Side-chain swaps in an antibody Fv against sunflower AP10

The target was non-specific lipid-transfer protein AP10 from Helianthus annuus.

Target sequence: ITCNDVTGNLTPCLPYLRSGGKPTPACCAGAKKLLGATRTQADRRTACKCAKTAAPQLKVRPDMASSLPGKCGISTSIPINPNVNCNTIP

Starting Fv, with each chain numbered sequentially: VH: QVQLVQSGAEVKKPGSSVKVSCKASGYTFGIHYIHWVRQAPGQGLEWMGIIFPKYSKTYYNQRFKGRVTITADESTSTAYMELSSLRSEDTAVYYCARDENETMTILYWGQGTLVTVSS VL: DIVMTQTPLSLSVTPGQPASISCRSSQSLLGDGIGNSLHWYLQKPGQSPQLLIYKASNRLSGVPDRFSGSGSGTDFTLKISRVEAEDVGVYYCMQDFLLPVTFGQGTKLEIK

Folding the sequences together gives this model.
Amino acid sequence: ITCNDVTGNLTPCLPYLRSGGKPTPACCAGAKKLLGATRTQADRRTACKCAKTAAPQLKVRPDMASSLPGKCGISTSIPINPNVNCNTIP
Amino acid sequence: QVQLVQSGAEVKKPGSSVKVSCKASGYTFGIHYIHWVRQAPGQGLEWMGIIFPKYSKTYYNQRFKGRVTITADESTSTAYMELSSLRSEDTAVYYCARDENETMTILYWGQGTLVTVSS
Amino acid sequence: DIVMTQTPLSLSVTPGQPASISCRSSQSLLGDGIGNSLHWYLQKPGQSPQLLIYKASNRLSGVPDRFSGSGSGTDFTLKISRVEAEDVGVYYCMQDFLLPVTFGQGTKLEIK
Repeated sequence: ITCNDVTGNLTPCLPYLRSGGKPTPACCAGAKKLLGATRTQADRRTACKCAKTAAPQLKVRPDMASSLPGKCGISTSIPINPNVNCNTIP
Repeated sequence: QVQLVQSGAEVKKPGSSVKVSCKASGYTFGIHYIHWVRQAPGQGLEWMGIIFPKYSKTYYNQRFKGRVTITADESTSTAYMELSSLRSEDTAVYYCARDENETMTILYWGQGTLVTVSS
Repeated sequence: DIVMTQTPLSLSVTPGQPASISCRSSQSLLGDGIGNSLHWYLQKPGQSPQLLIYKASNRLSGVPDRFSGSGSGTDFTLKISRVEAEDVGVYYCMQDFLLPVTFGQGTKLEIK
């Protein structure tokens, strides 16, 4: 998985991530697709590092990012917070 | 009703540090980005960095990397910008500013803090 | 870093006449679903900057309707249909599509 794959799947989420509100169906579909594409520990750690690099540059609100799985009905044990150490993700 | 009130003007010697405060009121402090922007006399606006106070997440302009530190204290609703190893070129008015969700950009500005660096 | 280029850098305008300021970015500021992250600020003498136009064309509440913004992608324009004495100051375009935030050099507007 590449950082372009990560940002590409989450591009429909950018309005929600910058300004809040509700994520669109396209946003939630992108998030689910990204979850399905990260099947190995290495993929999940790479996606984490890509997101941590891109989110500040795009002025993503960290509180909106952490709320996204819940608002899309995505169940995950992976912590979504801006201070996570990506090398600890299982 | 959103207000950003900055600390007063400072005169500093080269090589020292300055820490400017920005006290916020009229909104929920931790969930809005705070920017720091400076303006040297007679010159344009230069963005220094940003903080999301709830998580203390920062992003700095690389031109200041290693010299600028931006922090926030939620208990006092105050953001801080510290600039170290001051030079005469750092003489400027320093602004804090806050993003607004509807416009998705900076709407509210502090009054500015003049920092003068002279020998 | 996204480079913002304003032209002209100074304008001297007879009251009641129009003014036009161009801003060009080194890459597109148009984000899918969020619009153009290009904004116009006025800094009046001795004051902090104030927002006039956000997302290229949206006038902030309270800004006179003689101010308008247009453009998309990399080319943007601020127009003042009839300049008044209170419009004196420096106009900046600004992008916050990608950090670091960058400003144009500023355009100083003066009355003839």

All structures and binding effects described here were computed, and none were measured.

The first trial was heavy Y33L in CDR-H1. Tyr33 lay against target Lys59, Val60 and Arg61 and hydrogen-bonded to the Val60 backbone. For this swap, the model expected binding to fall sharply from the start. No reliable complex emerged, probably because leucine has neither the flat ring nor the hydroxyl.

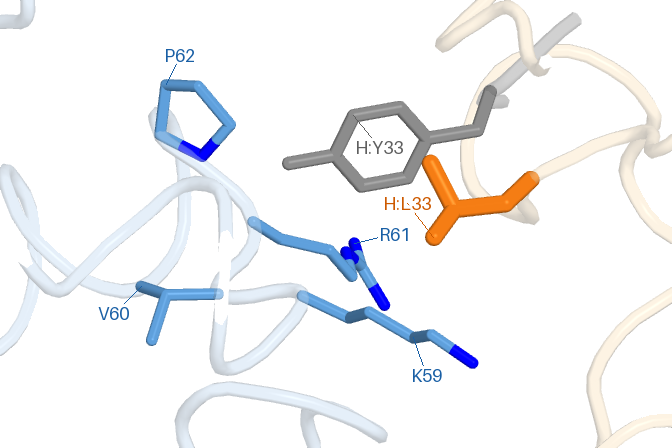
Heavy Y33L, with the old side chain gray, the new one orange, and target Lys59, Val60, Arg61 and Pro62 blue. Throughout, dashed lines are the polar contacts of just the one model drawn; the discussion ignores those that don't recur across predictions.

Heavy Y33A cut the same tyrosine back to a methyl group. Given alanine, the model expected greatly diminished binding. Again it could not place the Fv with confidence, suggesting that aliphatic side chains, large or small, were poor substitutes here.

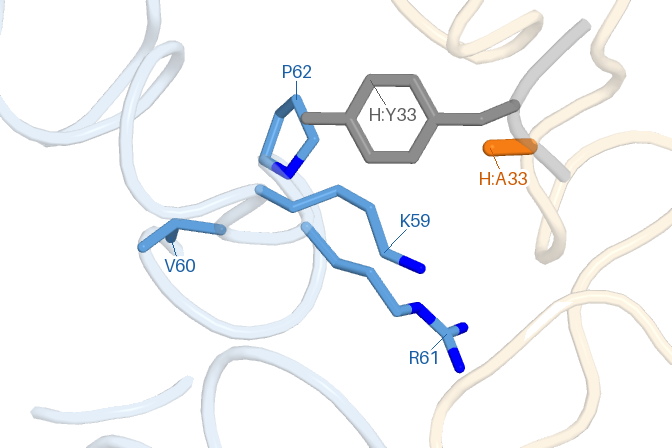
Heavy Y33A beside target Lys59, Val60, Arg61 and Pro62.

Next came heavy D99I with light D32S and F97L. Heavy Asp99 in CDR-H3 formed a salt bridge with target Lys59. Light Asp32 in CDR-L1 grazed target Thr11 and Pro15, and light Phe97 in CDR-L3 grazed target Arg18, Gln57 and Leu58. On this prediction, the set would make binding much weaker. There was no dependable structure; the lost charge pair was a plausible cause, but Asp99 was never changed alone.

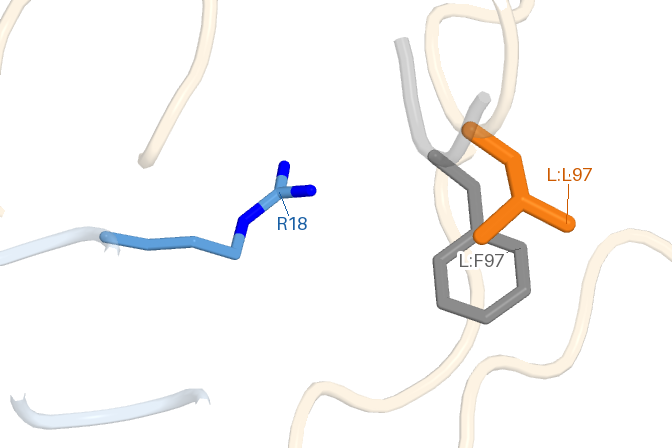
Light F97L beside target Arg18.

Heavy Y55L replaced a CDR-H2 tyrosine resting on target Pro62 and Pro82. The swap was predicted to be strongly unfavorable, and the binding geometry became uncertain. Aromatic rings stack well against proline, which leucine probably could not reproduce.

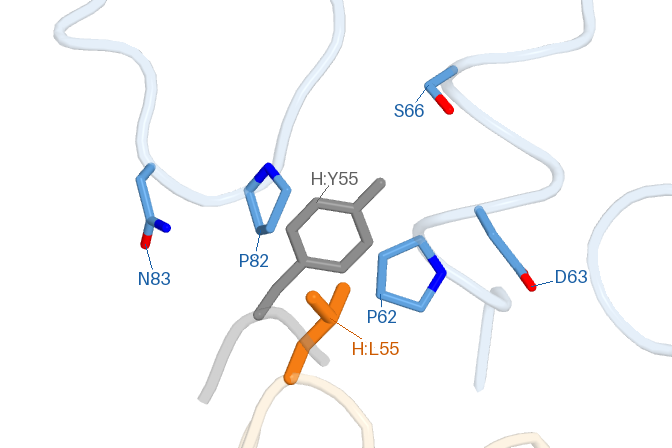
Heavy Y55L among target Pro62, Asp63, Ser66, Pro82 and Asn83.

Light D96Y changed a CDR-L3 aspartate that made salt bridges with target Arg18 and Lys59, plus a backbone hydrogen bond to Arg18. With tyrosine there, the Fv was expected to bind far less readily. No trustworthy arrangement was found, perhaps because a bulky neutral ring left those positive charges without their acidic partner.

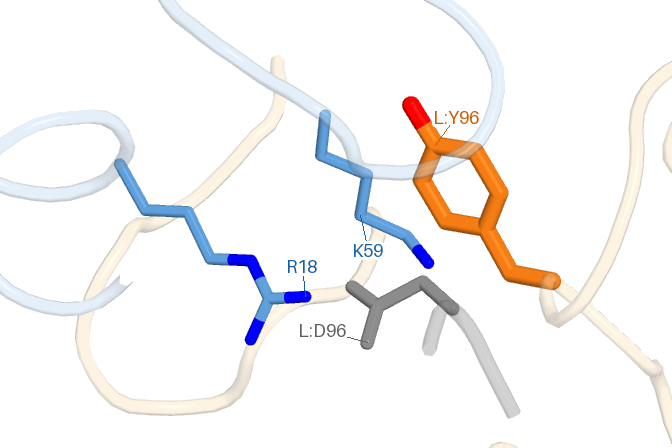
Light D96Y beside target Arg18 and Lys59.

Still from the starting sequence, the next trial combined heavy F52Y with light G31H and F97L. Heavy Phe52 in CDR-H2 lay along target Arg61, Pro62 and Asp63, light Gly31 in CDR-L1 had no lasting contact, and light Phe97 only brushed the target. For this combination, the model expected binding to rise, and it became the working design.

Heavy Tyr52 kept the ring contacts and added a hydrogen bond to target Asp63, as its hydroxyl allows. Light His31 reached target Thr11 and Leu14, and the light Leu97 backbone hydrogen-bonded to target Arg18. Elsewhere, heavy Lys54 gained a salt bridge with target Asp63, while hydrogen bonds from heavy Lys57 and Met104 were lost. This trial alone could not divide the credit.

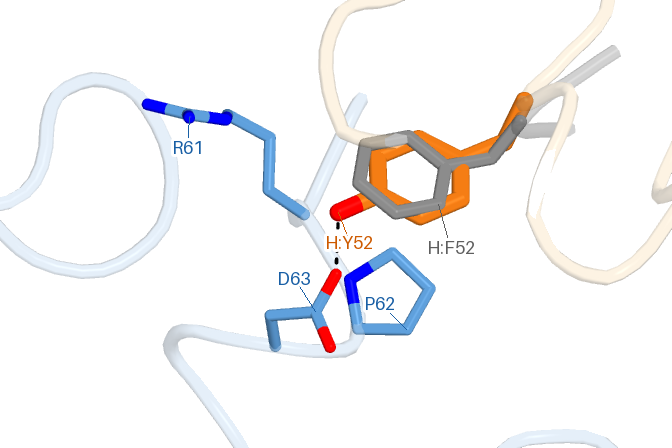
Heavy F52Y beside target Arg61, Pro62 and Asp63.

Light L98I altered a CDR-L3 leucine that sat against target Leu58. Given isoleucine, the model expected essentially unaltered binding, so leucine stayed. Ile98 only skimmed target Gln57 and Leu58, which suggested that a snug fit mattered little here.

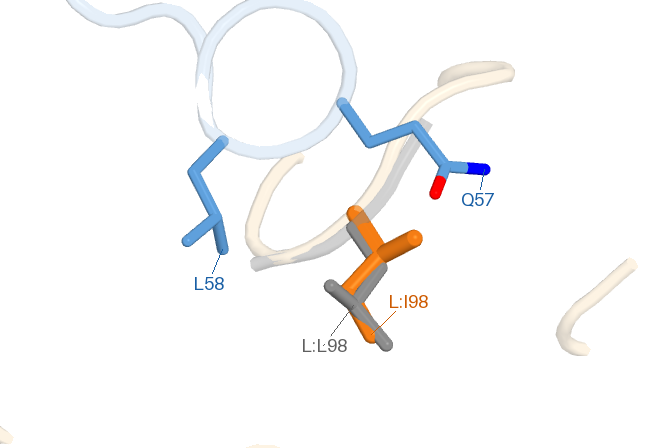
Light L98I beside target Gln57 and Leu58.

Heavy H32D replaced a CDR-H1 histidine in marginal contact with target Arg61. On this prediction, it would make binding much weaker. Yet Asp32 formed a salt bridge with that arginine, and other contacts appeared too, so the contacts did not explain the result. The cost of stripping water from the new charge was one possibility.

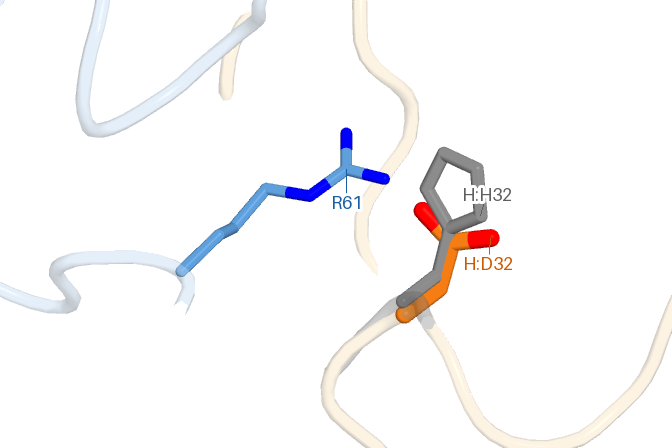
Heavy H32D beside target Arg61.

Heavy M104I changed a CDR-H3 methionine touching target Pro15 and Ser19. The swap was predicted to be unfavorable. Ile104 held no consistent contact, and heavy Tyr33 lost its packing against target Val60. The shorter, branched side chain probably lacked methionine's flexible reach.

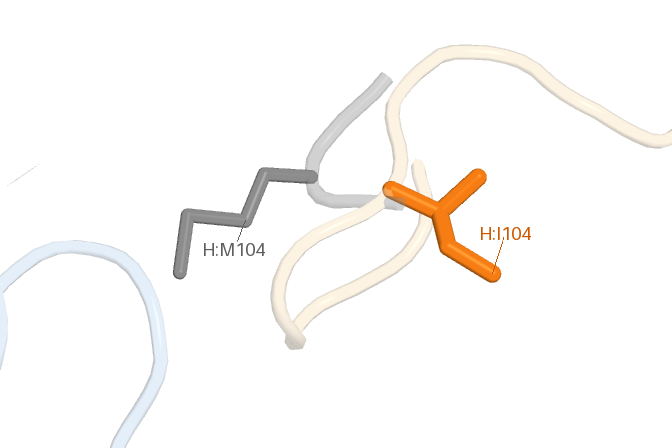
Heavy M104I, with the old binder overlaid on the new pose and no target residue near enough to draw.

Light L97W enlarged a residue that met target Arg18 through a backbone hydrogen bond. With tryptophan in place, the Fv was expected to bind less readily. Trp97 kept that bond and reached target Leu14 and Leu58, but heavy Asn101 came off target Ser19 and heavy Met104 off target Pro15. The large ring may have won its contacts at the expense of CDR-H3.

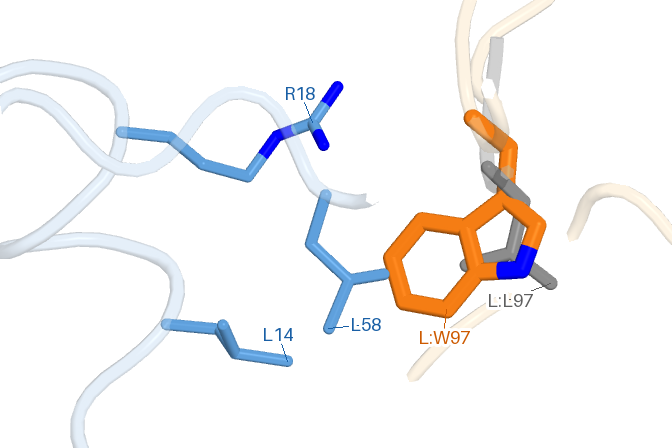
Light L97W among target Leu14, Arg18 and Leu58.

Heavy Y33D and K57Q were then tried with light S37F. Heavy Tyr33 covered target Lys59 through Arg61, heavy Lys57 in CDR-H2 leaned on target Pro82, and light Ser37 in CDR-L1 just reached target Arg18. For these swaps, the model expected binding to fall steeply, and it gave no reliable complex. Losing Tyr33 could have been enough, judging by the single swaps, though the others may have contributed.

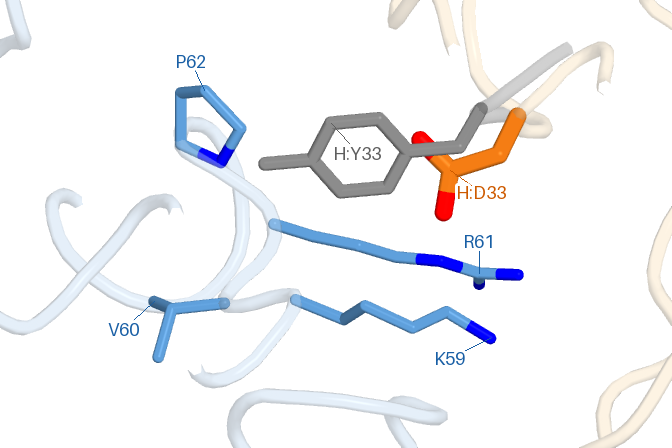
Heavy Y33D beside target Lys59, Val60, Arg61 and Pro62.

Heavy E102S replaced a CDR-H3 glutamate that had no persistent contact with the target. Given serine, the model expected improved binding, and the swap joined the working design. Ser102 made no steady contact either, but heavy Tyr55 hydrogen-bonded to target Asp63, the heavy Met104 backbone bonded to target Lys59 again, and light Ile34 settled against target Arg18. The benefit was presumably indirect, perhaps through how the loop sat.

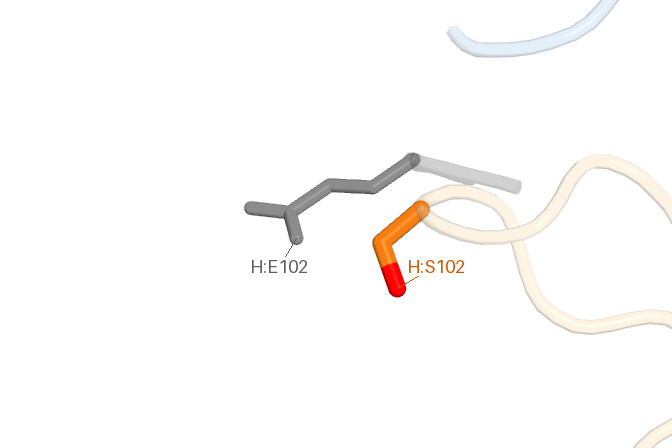
Heavy E102S, with no target residue near enough to draw.

Light H31G returned the histidine lying on target Thr11 and Leu14 to glycine. On this prediction, the reversal would make binding weaker. Those contacts vanished, as did the light Leu97 backbone bond to target Arg18, and new contacts from light Asp32 and Asp96 apparently did not compensate. This isolated His31 as useful in the working design, probably for covering a patch that glycine could not reach.

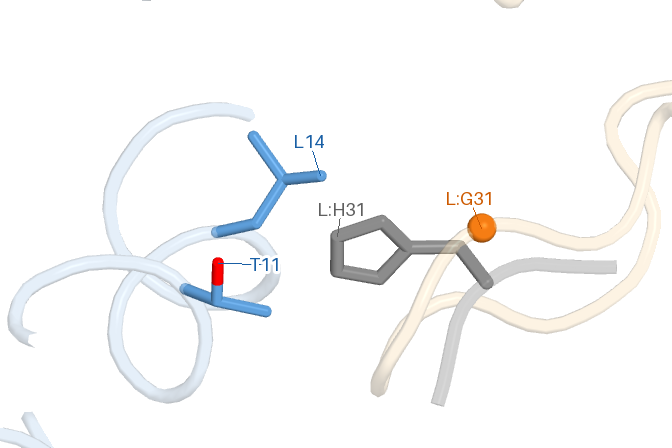
Light H31G beside target Thr11 and Leu14.

Heavy Y52R exchanged the tyrosine that spanned target Arg61 through Asp63 and hydrogen-bonded to the latter. The swap was predicted to be highly unfavorable, with no dependable docking. Arginine might have paired with target Asp63, but losing the ring and putting positive charge near target Arg61 probably cost more.

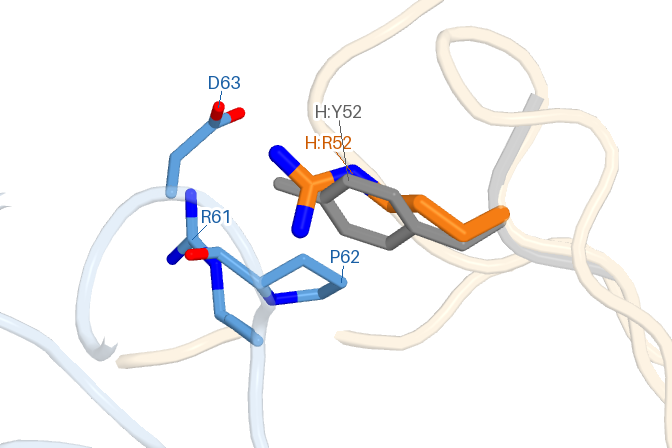
Heavy Y52R, overlaid on the earlier design's pose, beside target Arg61, Pro62 and Asp63.

Heavy Y59A changed a CDR-H2 tyrosine that rested on target Gln57 and hydrogen-bonded to it. Carrying alanine, the Fv was expected to bind less readily. Ala59 no longer engaged the target, most likely because it was too short.

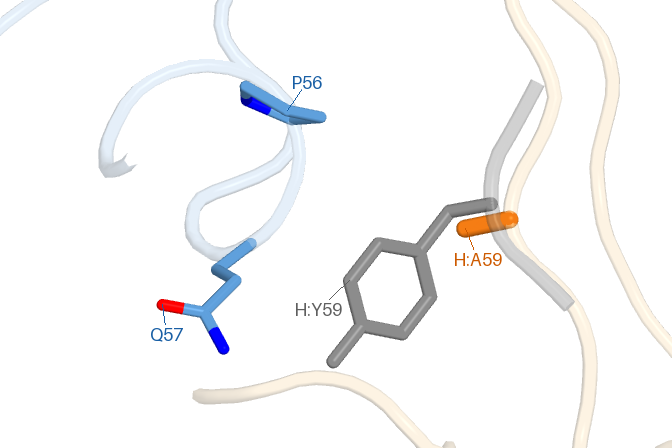
Heavy Y59A beside target Pro56 and Gln57.

Light I34Y replaced a CDR-L1 isoleucine nestled against target Leu14, Pro15 and Arg18. For this swap, the model expected binding to fall. Tyr34 kept those neighbors and added a hydrogen bond to Arg18, while the heavy Met104 backbone lost its bond to target Lys59. The extra bulk may have shifted the fit, although the contacts gave no firm explanation.

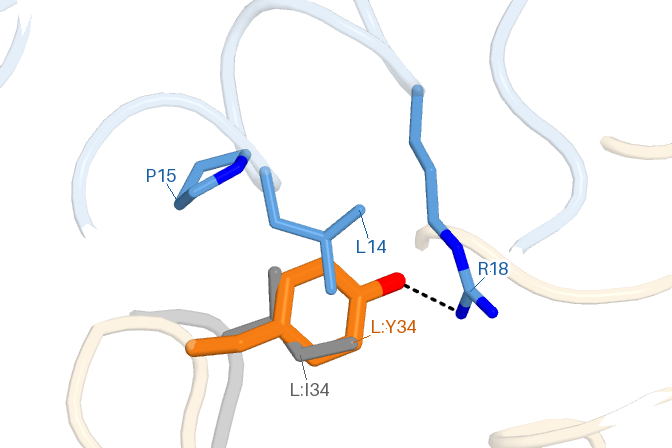
Light I34Y among target Leu14, Pro15 and Arg18.

Heavy T103L changed a CDR-H3 threonine with no regular target contact. Given leucine, the model expected improved binding, and the swap was kept. Leu103 also made no lasting contact. Heavy Asn101 traded packing against target Ser19 for target Arg61, while heavy Ile31 and Tyr55 lost hydrogen bonds. These changes did not clearly account for the gain, though a subtle reshaping of CDR-H3 might have.

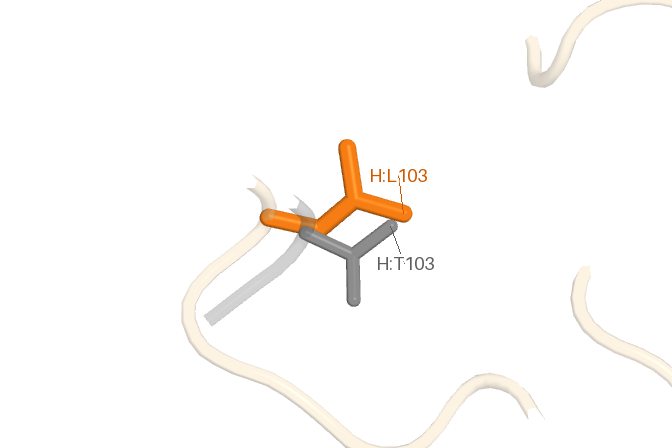
Heavy T103L, with no target residue near enough to draw.

That left the best design overall, carrying heavy F52Y, E102S and T103L with light G31H and F97L. It was predicted to bind far better than the start, and its interface was modelled with confidence.

Final sequence: VH: QVQLVQSGAEVKKPGSSVKVSCKASGYTFGIHYIHWVRQAPGQGLEWMGIIYPKYSKTYYNQRFKGRVTITADESTSTAYMELSSLRSEDTAVYYCARDENSLMTILYWGQGTLVTVSS VL: DIVMTQTPLSLSVTPGQPASISCRSSQSLLHDGIGNSLHWYLQKPGQSPQLLIYKASNRLSGVPDRFSGSGSGTDFTLKISRVEAEDVGVYYCMQDLLLPVTFGQGTKLEIK

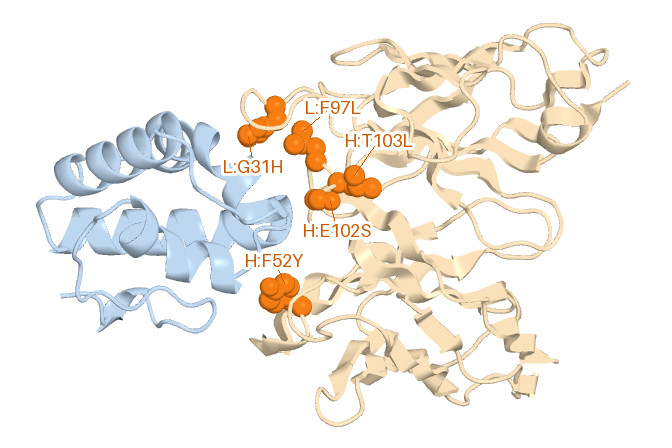
The whole final complex, with the target pale blue, the binder pale orange and side chains that differ from the start as orange spheres.

Against AP10, the predictions favored tyrosines on the heavy chain: Tyr33 along target Lys59 to Arg61, Tyr52 and Tyr55 around target Pro62 and Asp63, and Tyr59 on target Gln57. They favored keeping acidic partners for target Lys59 at light Asp96 and, less certainly, heavy Asp99. On the target's helical patch from Thr11 to Ser19, they preferred light His31, the compact hydrophobe light Ile34 and the long, flexible heavy Met104. Away from direct contact, they favored serine at heavy 102 and leucine at heavy 103, while light 98 accepted either leucine or isoleucine.

The predictions argued against trading those tyrosines for aliphatic or charged residues, putting aspartate at heavy 32, or adding large rings at light 34, 96 or 97. An extra hydrogen bond or salt bridge did not by itself mean better predicted binding, so each new contact is best weighed against what changes across the rest of the interface.